The target is a carrier domain-containing protein from Pseudomonadota, or possibly one domain of it. Its site is a mostly helical surface that mixes hydrophobic and acidic side chains.

Target sequence: MELAEITKTVISLARKVDEKNITLTPESALVADLGLESVQIIEFLCEVEDHFDIVIGEDSLADVVTVSDLAELVYHLSREKKL

Starting design, a 69-residue minibinder: QSEEITRTALRAAYPALRIARKKIKKLLEKGDASEEEIEEIIEEILENAPPEAYPLVLEFVEYLLRRRQ

Here is the predicted structure of the unmutated complex.
Amino acid sequence: MELAEITKTVISLARKVDEKNITLTPESALVADLGLESVQIIEFLCEVEDHFDIVIGEDSLADVVTVSDLAELVYHLSREKKL
Amino acid sequence: QSEEITRTALRAAYPALRIARKKIKKLLEKGDASEEEIEEIIEEILENAPPEAYPLVLEFVEYLLRRRQ
């Protein structure tokens, strides 16, 4: 479970929810650059949890701004689950 | 402004919204869910959500029902 692979998957999941077809990079801001409505952000996060079989705690989301930030959180959570 | 409020509400409501997504999606997979079944699930979700999250929960449920597929 490599960070680069997680990042690519996160982008793919974001595009499933994003109707604007905006070019996404690891530096893209989840809210500002993706332009997702509140409910779309929720659906996106749920899709991420389902795909990686993790639980994203609300406290952990406080520091998440970009695609890269989320991918790092997923990487960390995936390792905790394995332990 | 509204983005700031949305983020705060999202964080407070997220656990309940996760449950709502599971329940609503499972219900919609049946393809013939009754209005009564939907209302029962909405009531259950709201019982487990903080009151400040109610508008967001209802918006999310409506969004899920609208997407159906």
């Amino acid at each position: 479970m490599e960070l680069a692979e997680i990042t690519k998957t996160v982008i793919s999941l974001a595009r499933k929810v994003d109707e604007k077809n905006i070019t996404l990079t690891p530096e893209s801001a989840l809210v500002a650059d993706l332009g997702l409505e509140s409910v779309q952000i929720i659906e996106f996060l749920c899709e991420v949890e389902d795909h990686f079989d993790i639980v994203i705690g609300e406290d952990s989301l406080a520091d998440v701004v970009t695609v890269s930030d989320l991918a790092e959180l997923v990487y960390h959570l995936s390792r905790e689950k394995k332990l | 402004q509204s983005e700031e409020i949305t983020r705060t509400a999202l964080r407070a409501a997220y656990p309940a919204l996760r449950i709502a997504r599971k329940k609503i999606k499972k219900l919609l997979e049946k393809g013939d869910a009754s209005e009564e079944e939907i209302e029962e699930i909405i009531e259950e979700i709201l019982e487990n959500a903080p009151p400040e999250a109610y508008p967001l929960v209802l918006e999310f449920v409506e969004y899920l029902l609208r997407r159906r597929q």

The binder's first helix lies across target Ile42, Leu45 and Cys46 and forms salt bridges with Glu43, Glu47, Glu49 and Asp50. Its third helix covers target Val39, Gln40, Ile42 and Glu43. Each variant is built from and compared with the template, the best design so far. All structures and outcomes here reflect a computer model's view of the interface, not laboratory measurement.

## Variant 1

Phe60→Ile is predicted to be harmful. In the template, this third-helix ring rests against target Val39, Ile42 and Glu43; with isoleucine, the binder cannot be placed reliably. A smaller, branched side chain probably covers this patch less well, even though it is hydrophobic. Phe60 stays.

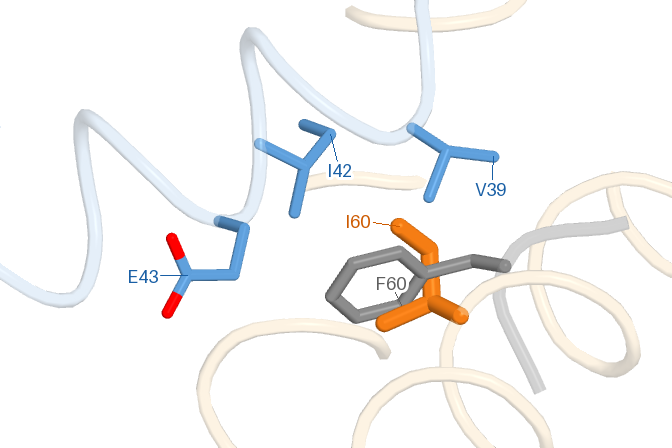
Phe60→Ile, with the old side chain in gray, the new one in orange, and target Val39, Ile42 and Glu43 in blue. These views use one predicted model apiece and draw its polar contacts as dashes; the text follows the consensus of the predictions, so the two can differ.

## Variant 2

Arg11→Ile comes out ahead in the prediction and becomes the template. On the first helix, arginine lay against target Glu58 and Ala62; isoleucine keeps those partners and adds Leu61, which plausibly suits a compact, nonpolar neighbor. Nearby, binder Arg7 gains hydrogen bonds to the target backbone at Ala62 and Val64, and binder Leu10 reaches target Ile41.

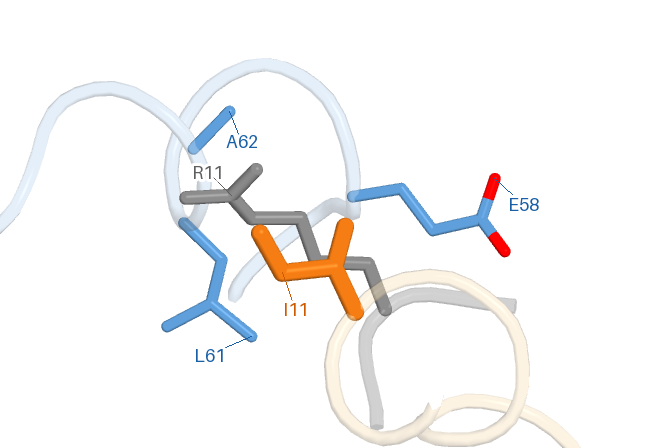
Arg11→Ile beside target Glu58, Leu61 and Ala62.

## Variant 3

With Glu3→Ser, predicted binding is essentially unchanged, and the template stands. This residue, in the binder's opening loop, gives up its contact with target Val31, suggesting that the contact contributes little.

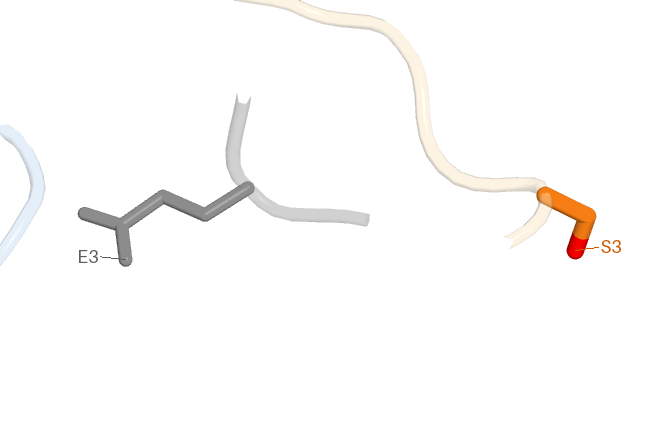
Glu3→Ser, with the old binder laid onto the new pose and no target residue close enough to draw.

## Variant 4

Pro15→Leu + Glu59→Asp + Phe60→Trp + Leu64→Lys scores below the template and is dropped. No dependable arrangement of the complex emerges. Of the replaced residues, only Phe60 was firmly against the target, so the bulkier tryptophan is a reasonable suspect, but its effect cannot be separated from the others.

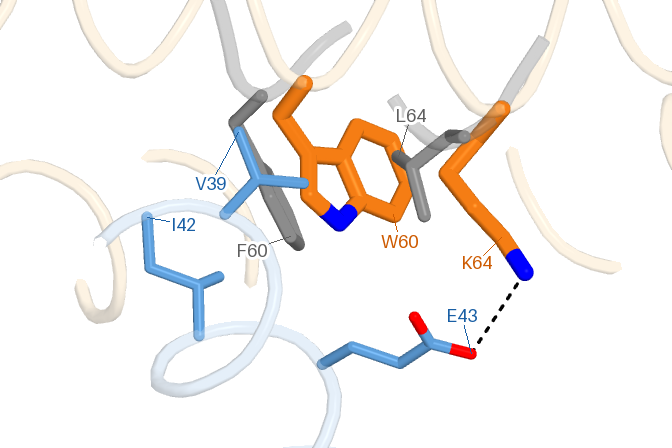
Phe60→Trp + Leu64→Lys near target Val39, Ile42 and Glu43.

## Variant 5

With Arg7→Ile + Ile11→Phe + Arg21→Lys + Arg67→Asn, predicted affinity falls, so the template is kept. Binder Ile7 touches target Val31, but its side chain cannot make arginine's hydrogen bonds. Binder Phe11 retains only target Leu61, and Lys21 keeps the salt bridge to target Glu47 while losing those to Glu43 and Asp50. Binder position 67 had little contact to lose.

These losses may outweigh gains elsewhere, such as a hydrogen bond from binder Tyr63 to target Glu43, though no single edit can be blamed.

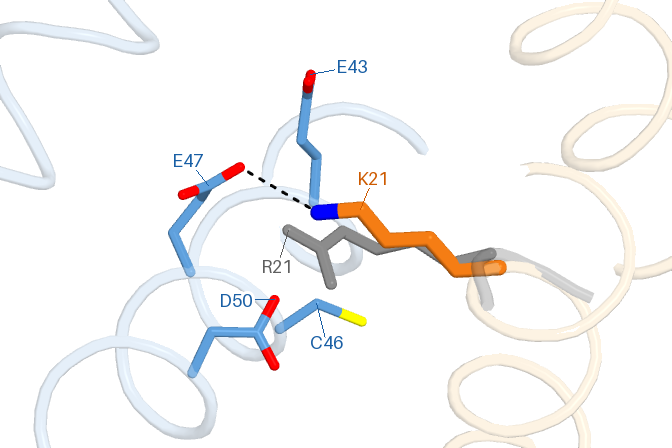
Arg21→Lys among target Glu43, Cys46, Glu47 and Asp50.

## Variant 6

Ile5→Val is predicted to be harmless but is not carried forward. Neither side chain at this loop position engages the target consistently, which probably explains the indifference.

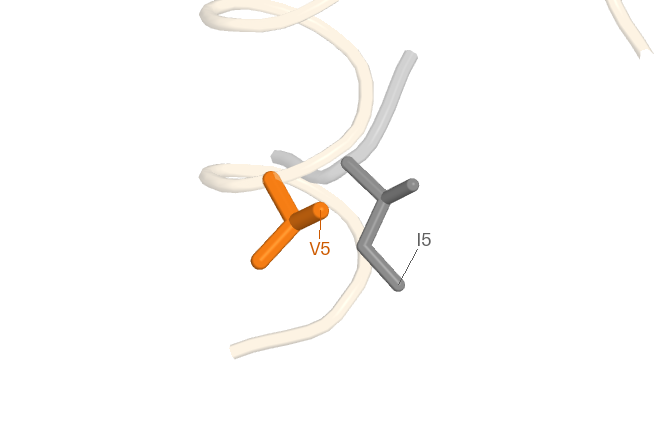
Ile5→Val, with no target residue near enough to show.

## Variant 7

Leu10→Ile scores about level with the template, which stays. Both isomers sit against target Ile41 and Ile42, and isoleucine adds Ser38. The binder's N-terminal region also picks up contacts with target Val31 and Ala32. Extra contacts, then, need not improve a prediction.

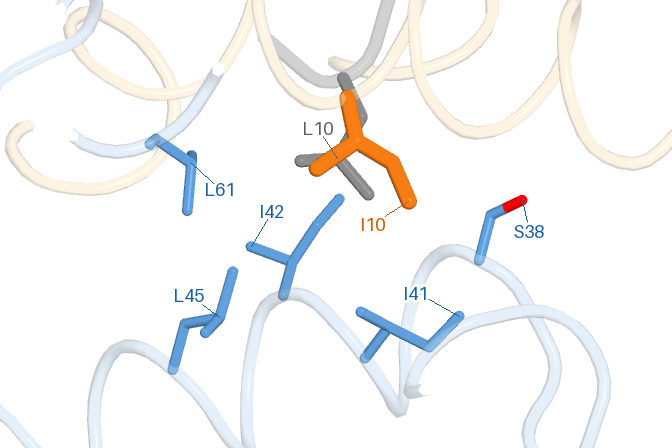
Leu10→Ile with target Ser38, Ile41, Ile42, Leu45 and Leu61.

## Variant 8

Tyr14→Asn + Arg18→Tyr + Tyr63→Phe + Arg67→Lys comes out far behind in the prediction and is discarded. The binder's placement becomes uncertain, so only the old contacts offer clues.

Binder Tyr14 spanned target Ile42, Leu45, Cys46, Glu49 and Leu61, while binder Arg18 paired with target Glu49 and hydrogen-bonded to the Ile56 backbone. Small, polar asparagine is unlikely to fill the ring's space, and tyrosine lacks arginine's charge. Either loss could matter, as could the accompanying edits.

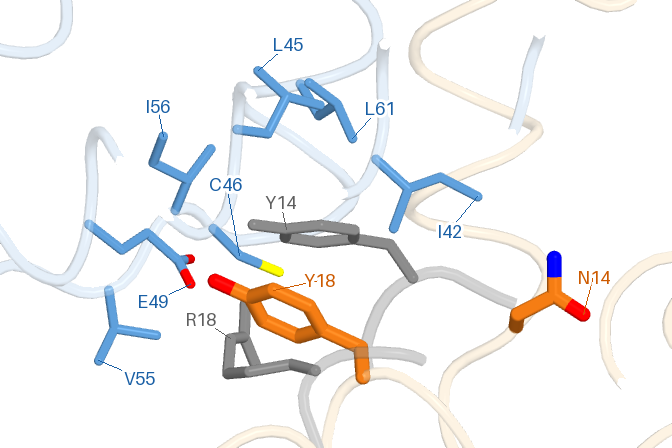
Arg18→Tyr + Tyr14→Asn, laid onto the earlier design's pose, near target Ile42, Leu45, Glu49 and Ile56.

## Variant 9

Predicted binding is reduced by Glu3→Gln + Tyr14→Ile + Tyr63→Phe + Arg67→Lys, and the template remains. Again the model finds no trustworthy placement, although binder Arg18 is intact. Losing the ring at position 14 is a plausible common cause, but this variant and the previous one also share the edits at 63 and 67.

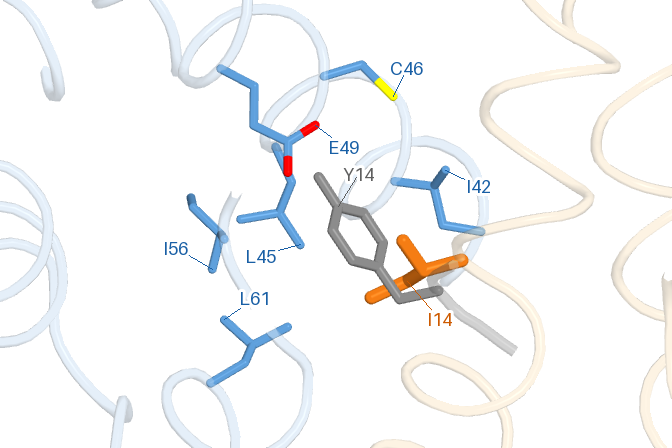
Tyr14→Ile facing target Ile42, Leu45, Cys46, Glu49 and Leu61.

## Variant 10

Ala12→Ser + Tyr14→Phe + Lys26→Arg + Tyr54→His leaves predicted affinity about where it was and is not adopted. Binder Phe14 covers the same target residues as tyrosine, without the hydrogen bonds to Glu49 and the Cys46 backbone. The other edited positions have little or no contact. This suggests that the ring matters more than its hydroxyl.

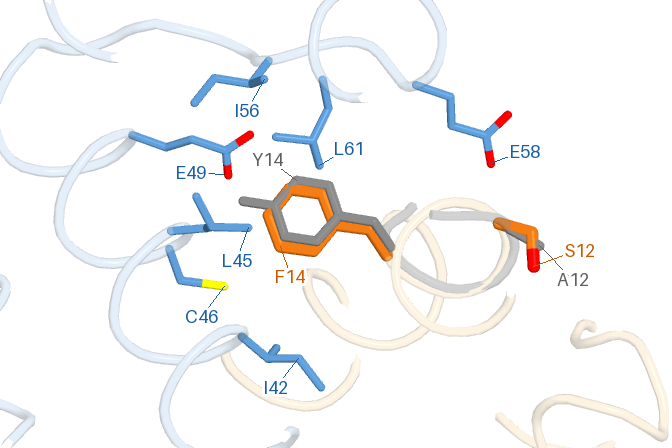
Tyr14→Phe + Ala12→Ser near target Ile42, Leu45, Glu49, Glu58 and Leu61.

## Variant 11

Glu59→Phe is predicted to be harmful and is set aside. Both side chains only graze target Val39 from the third helix, so the contacts do not explain the decline.

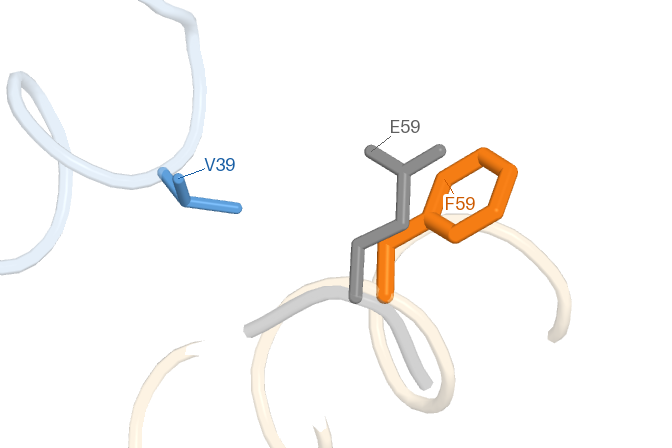
Glu59→Phe beside target Val39.

## Variant 12

With Glu3→Ser + Glu4→Asn + Tyr14→Phe + Ala20→Leu, predicted affinity rises sharply, making this the new template. The backbone of binder Ser3 hydrogen-bonds to target Ser38. Binder Phe14 preserves the ring's packing, while Asn4 and Leu20 make no lasting target contact.

Elsewhere, binder Arg7 gains target Val31, binder Arg18 gains target Cys46, binder Leu56 moves from target Ile42 to Ser38, and binder Ile11 leaves target Ala62. Ser3 alone and Phe14 in other company made little difference earlier, so the gain may come from the other edits or from the combination subtly reseating the binder.

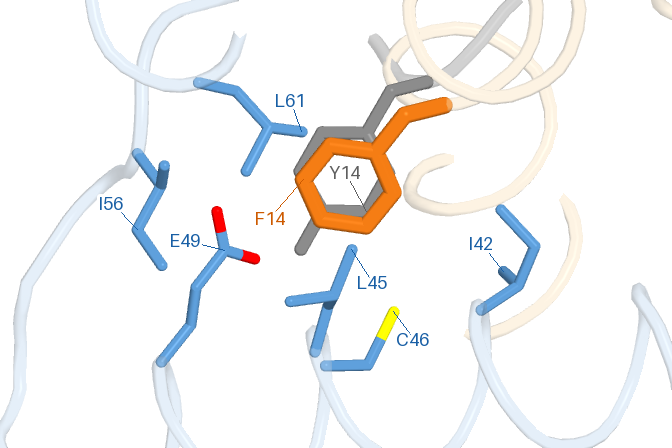
Tyr14→Phe against target Ile42, Leu45, Cys46, Glu49 and Leu61.

## Variant 13

Phe60→Glu scores far below the template and is rejected. Glutamate merely brushes target Val39 and Ile42, where the ring sat snugly, and the binder also loses contacts with target Ser38 and Gln40. The likely cost is lost hydrophobic coverage, compounded by a negative charge near target Glu43.

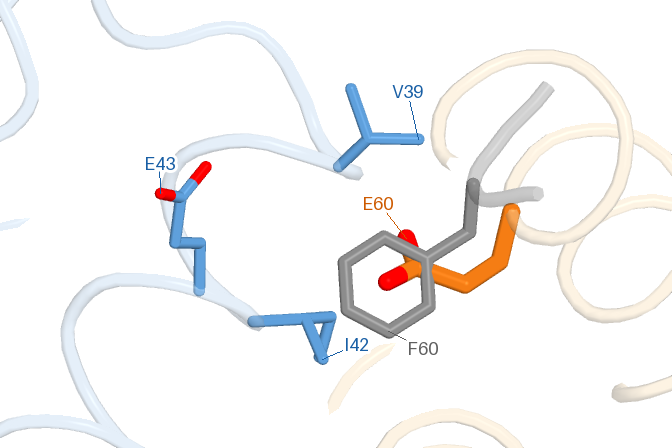
Phe60→Glu with target Val39, Ile42 and Glu43.

## Variant 14

Lys25→Met is neutral in the prediction, so lysine stays. This first-helix residue formed salt bridges with target Glu43 and Glu47 in the starting design but hardly reaches them in the template. Methionine has no regular target partner, and binder Arg21 loses its bridge to target Glu47. These interactions appear dispensable here.

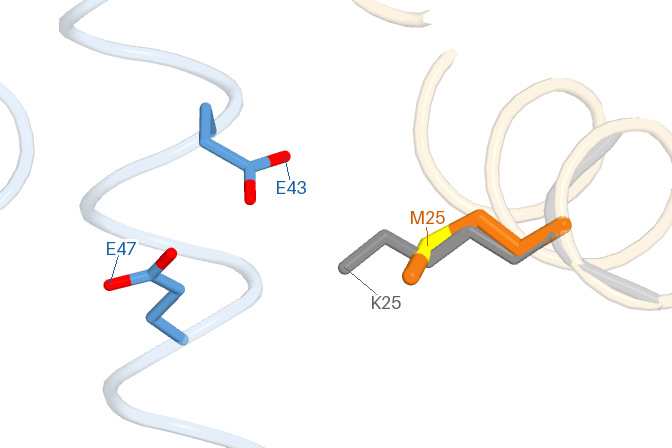
Lys25→Met near target Glu43 and Glu47.

## Variant 15

Arg68→Tyr is predicted to be helpful and joins the template. Near the end of the third helix, arginine had no stable hold on the target. Tyrosine lies against target Glu43 and hydrogen-bonds to Glu43 and Glu47. Its rigid ring may position a donor where the flexible arginine, despite its complementary charge, did not settle.

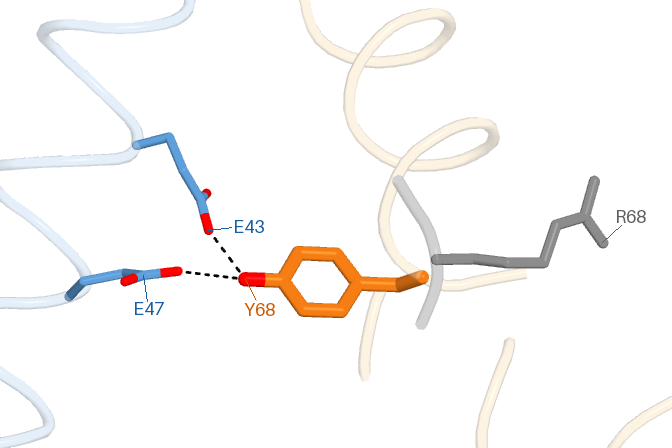
Arg68→Tyr beside target Glu43 and Glu47.

## Variant 16

Ser2→Asn leaves predicted binding about the same and is not retained. This loop serine only skimmed target Glu37, so little seems lost when asparagine makes no consistent contact.

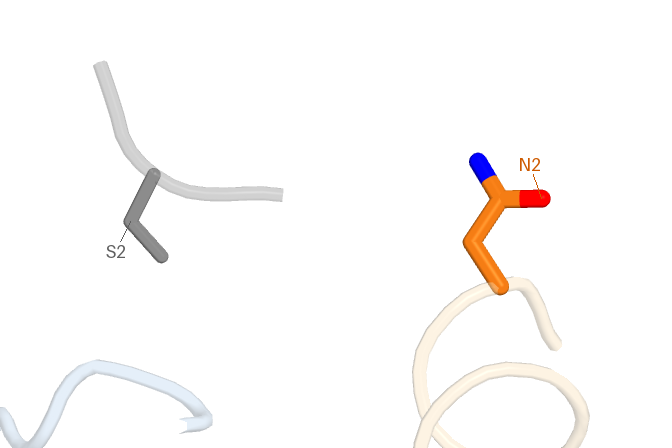
Ser2→Asn, with the old binder overlaid on the new pose and no target residue within drawing range.

## Variant 17

Glu37→Ala is predicted to be harmless, and the template stays. This Glu37 is the binder's own, on its second helix, where neither side chain engages the target.

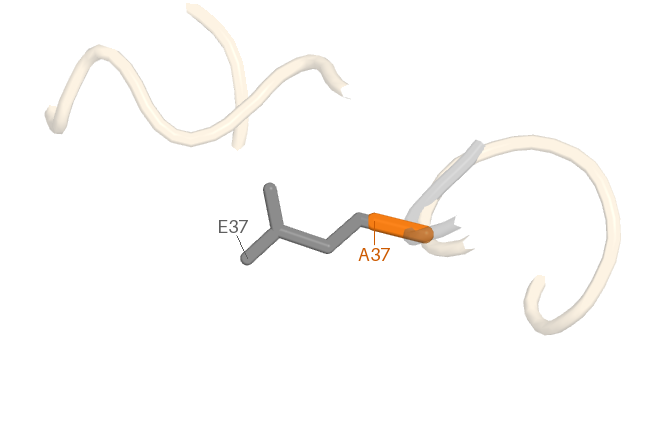
Binder Glu37→Ala, with no target residue close enough to appear.

## What the target wants

The best design is variant 15, which scores far above the start and carries Glu3→Ser + Glu4→Asn + Arg11→Ile + Tyr14→Phe + Ala20→Leu + Arg68→Tyr. Its interface is predicted with confidence.

Final sequence: QSSNITRTALIAAFPALRILRKKIKKLLEKGDASEEEIEEIIEEILENAPPEAYPLVLEFVEYLLRRYQ

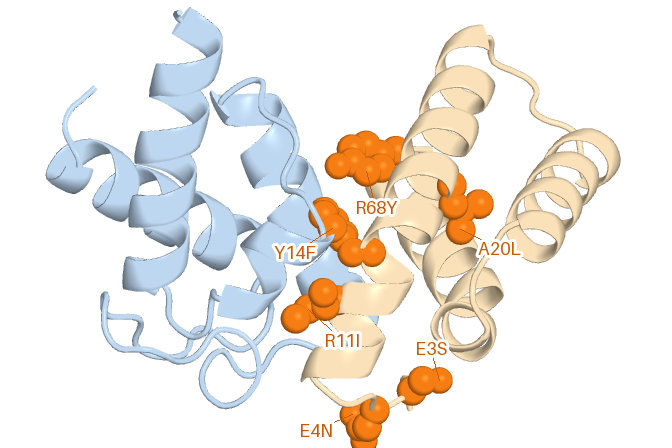
The final complex, with the target pale blue, the binder pale orange and side chains that differ from the start as orange spheres.

The predictions favor a hydrophobic center. Binder position 60 does best with phenylalanine, over target Val39 and Ile42. Position 14 appears to want an aromatic ring against target Ile42, Leu45 and Leu61. Position 11 prefers isoleucine to arginine, while position 10 accepts leucine or isoleucine.

Around that center, the favored design offers positive charges and hydrogen-bond donors. Binder Arg18, Arg21, Arg67 and Tyr68 meet the target's acidic side chains, and binder Arg7 and Arg18 reach its backbone. Among these, only Tyr68 has its benefit shown in isolation.

The predictions argue against isoleucine or glutamate at binder position 60 and phenylalanine at 59. Less certainly, because those edits came in groups, they also discourage removing the ring at 14 or replacing the arginines at 7, 18 and 21.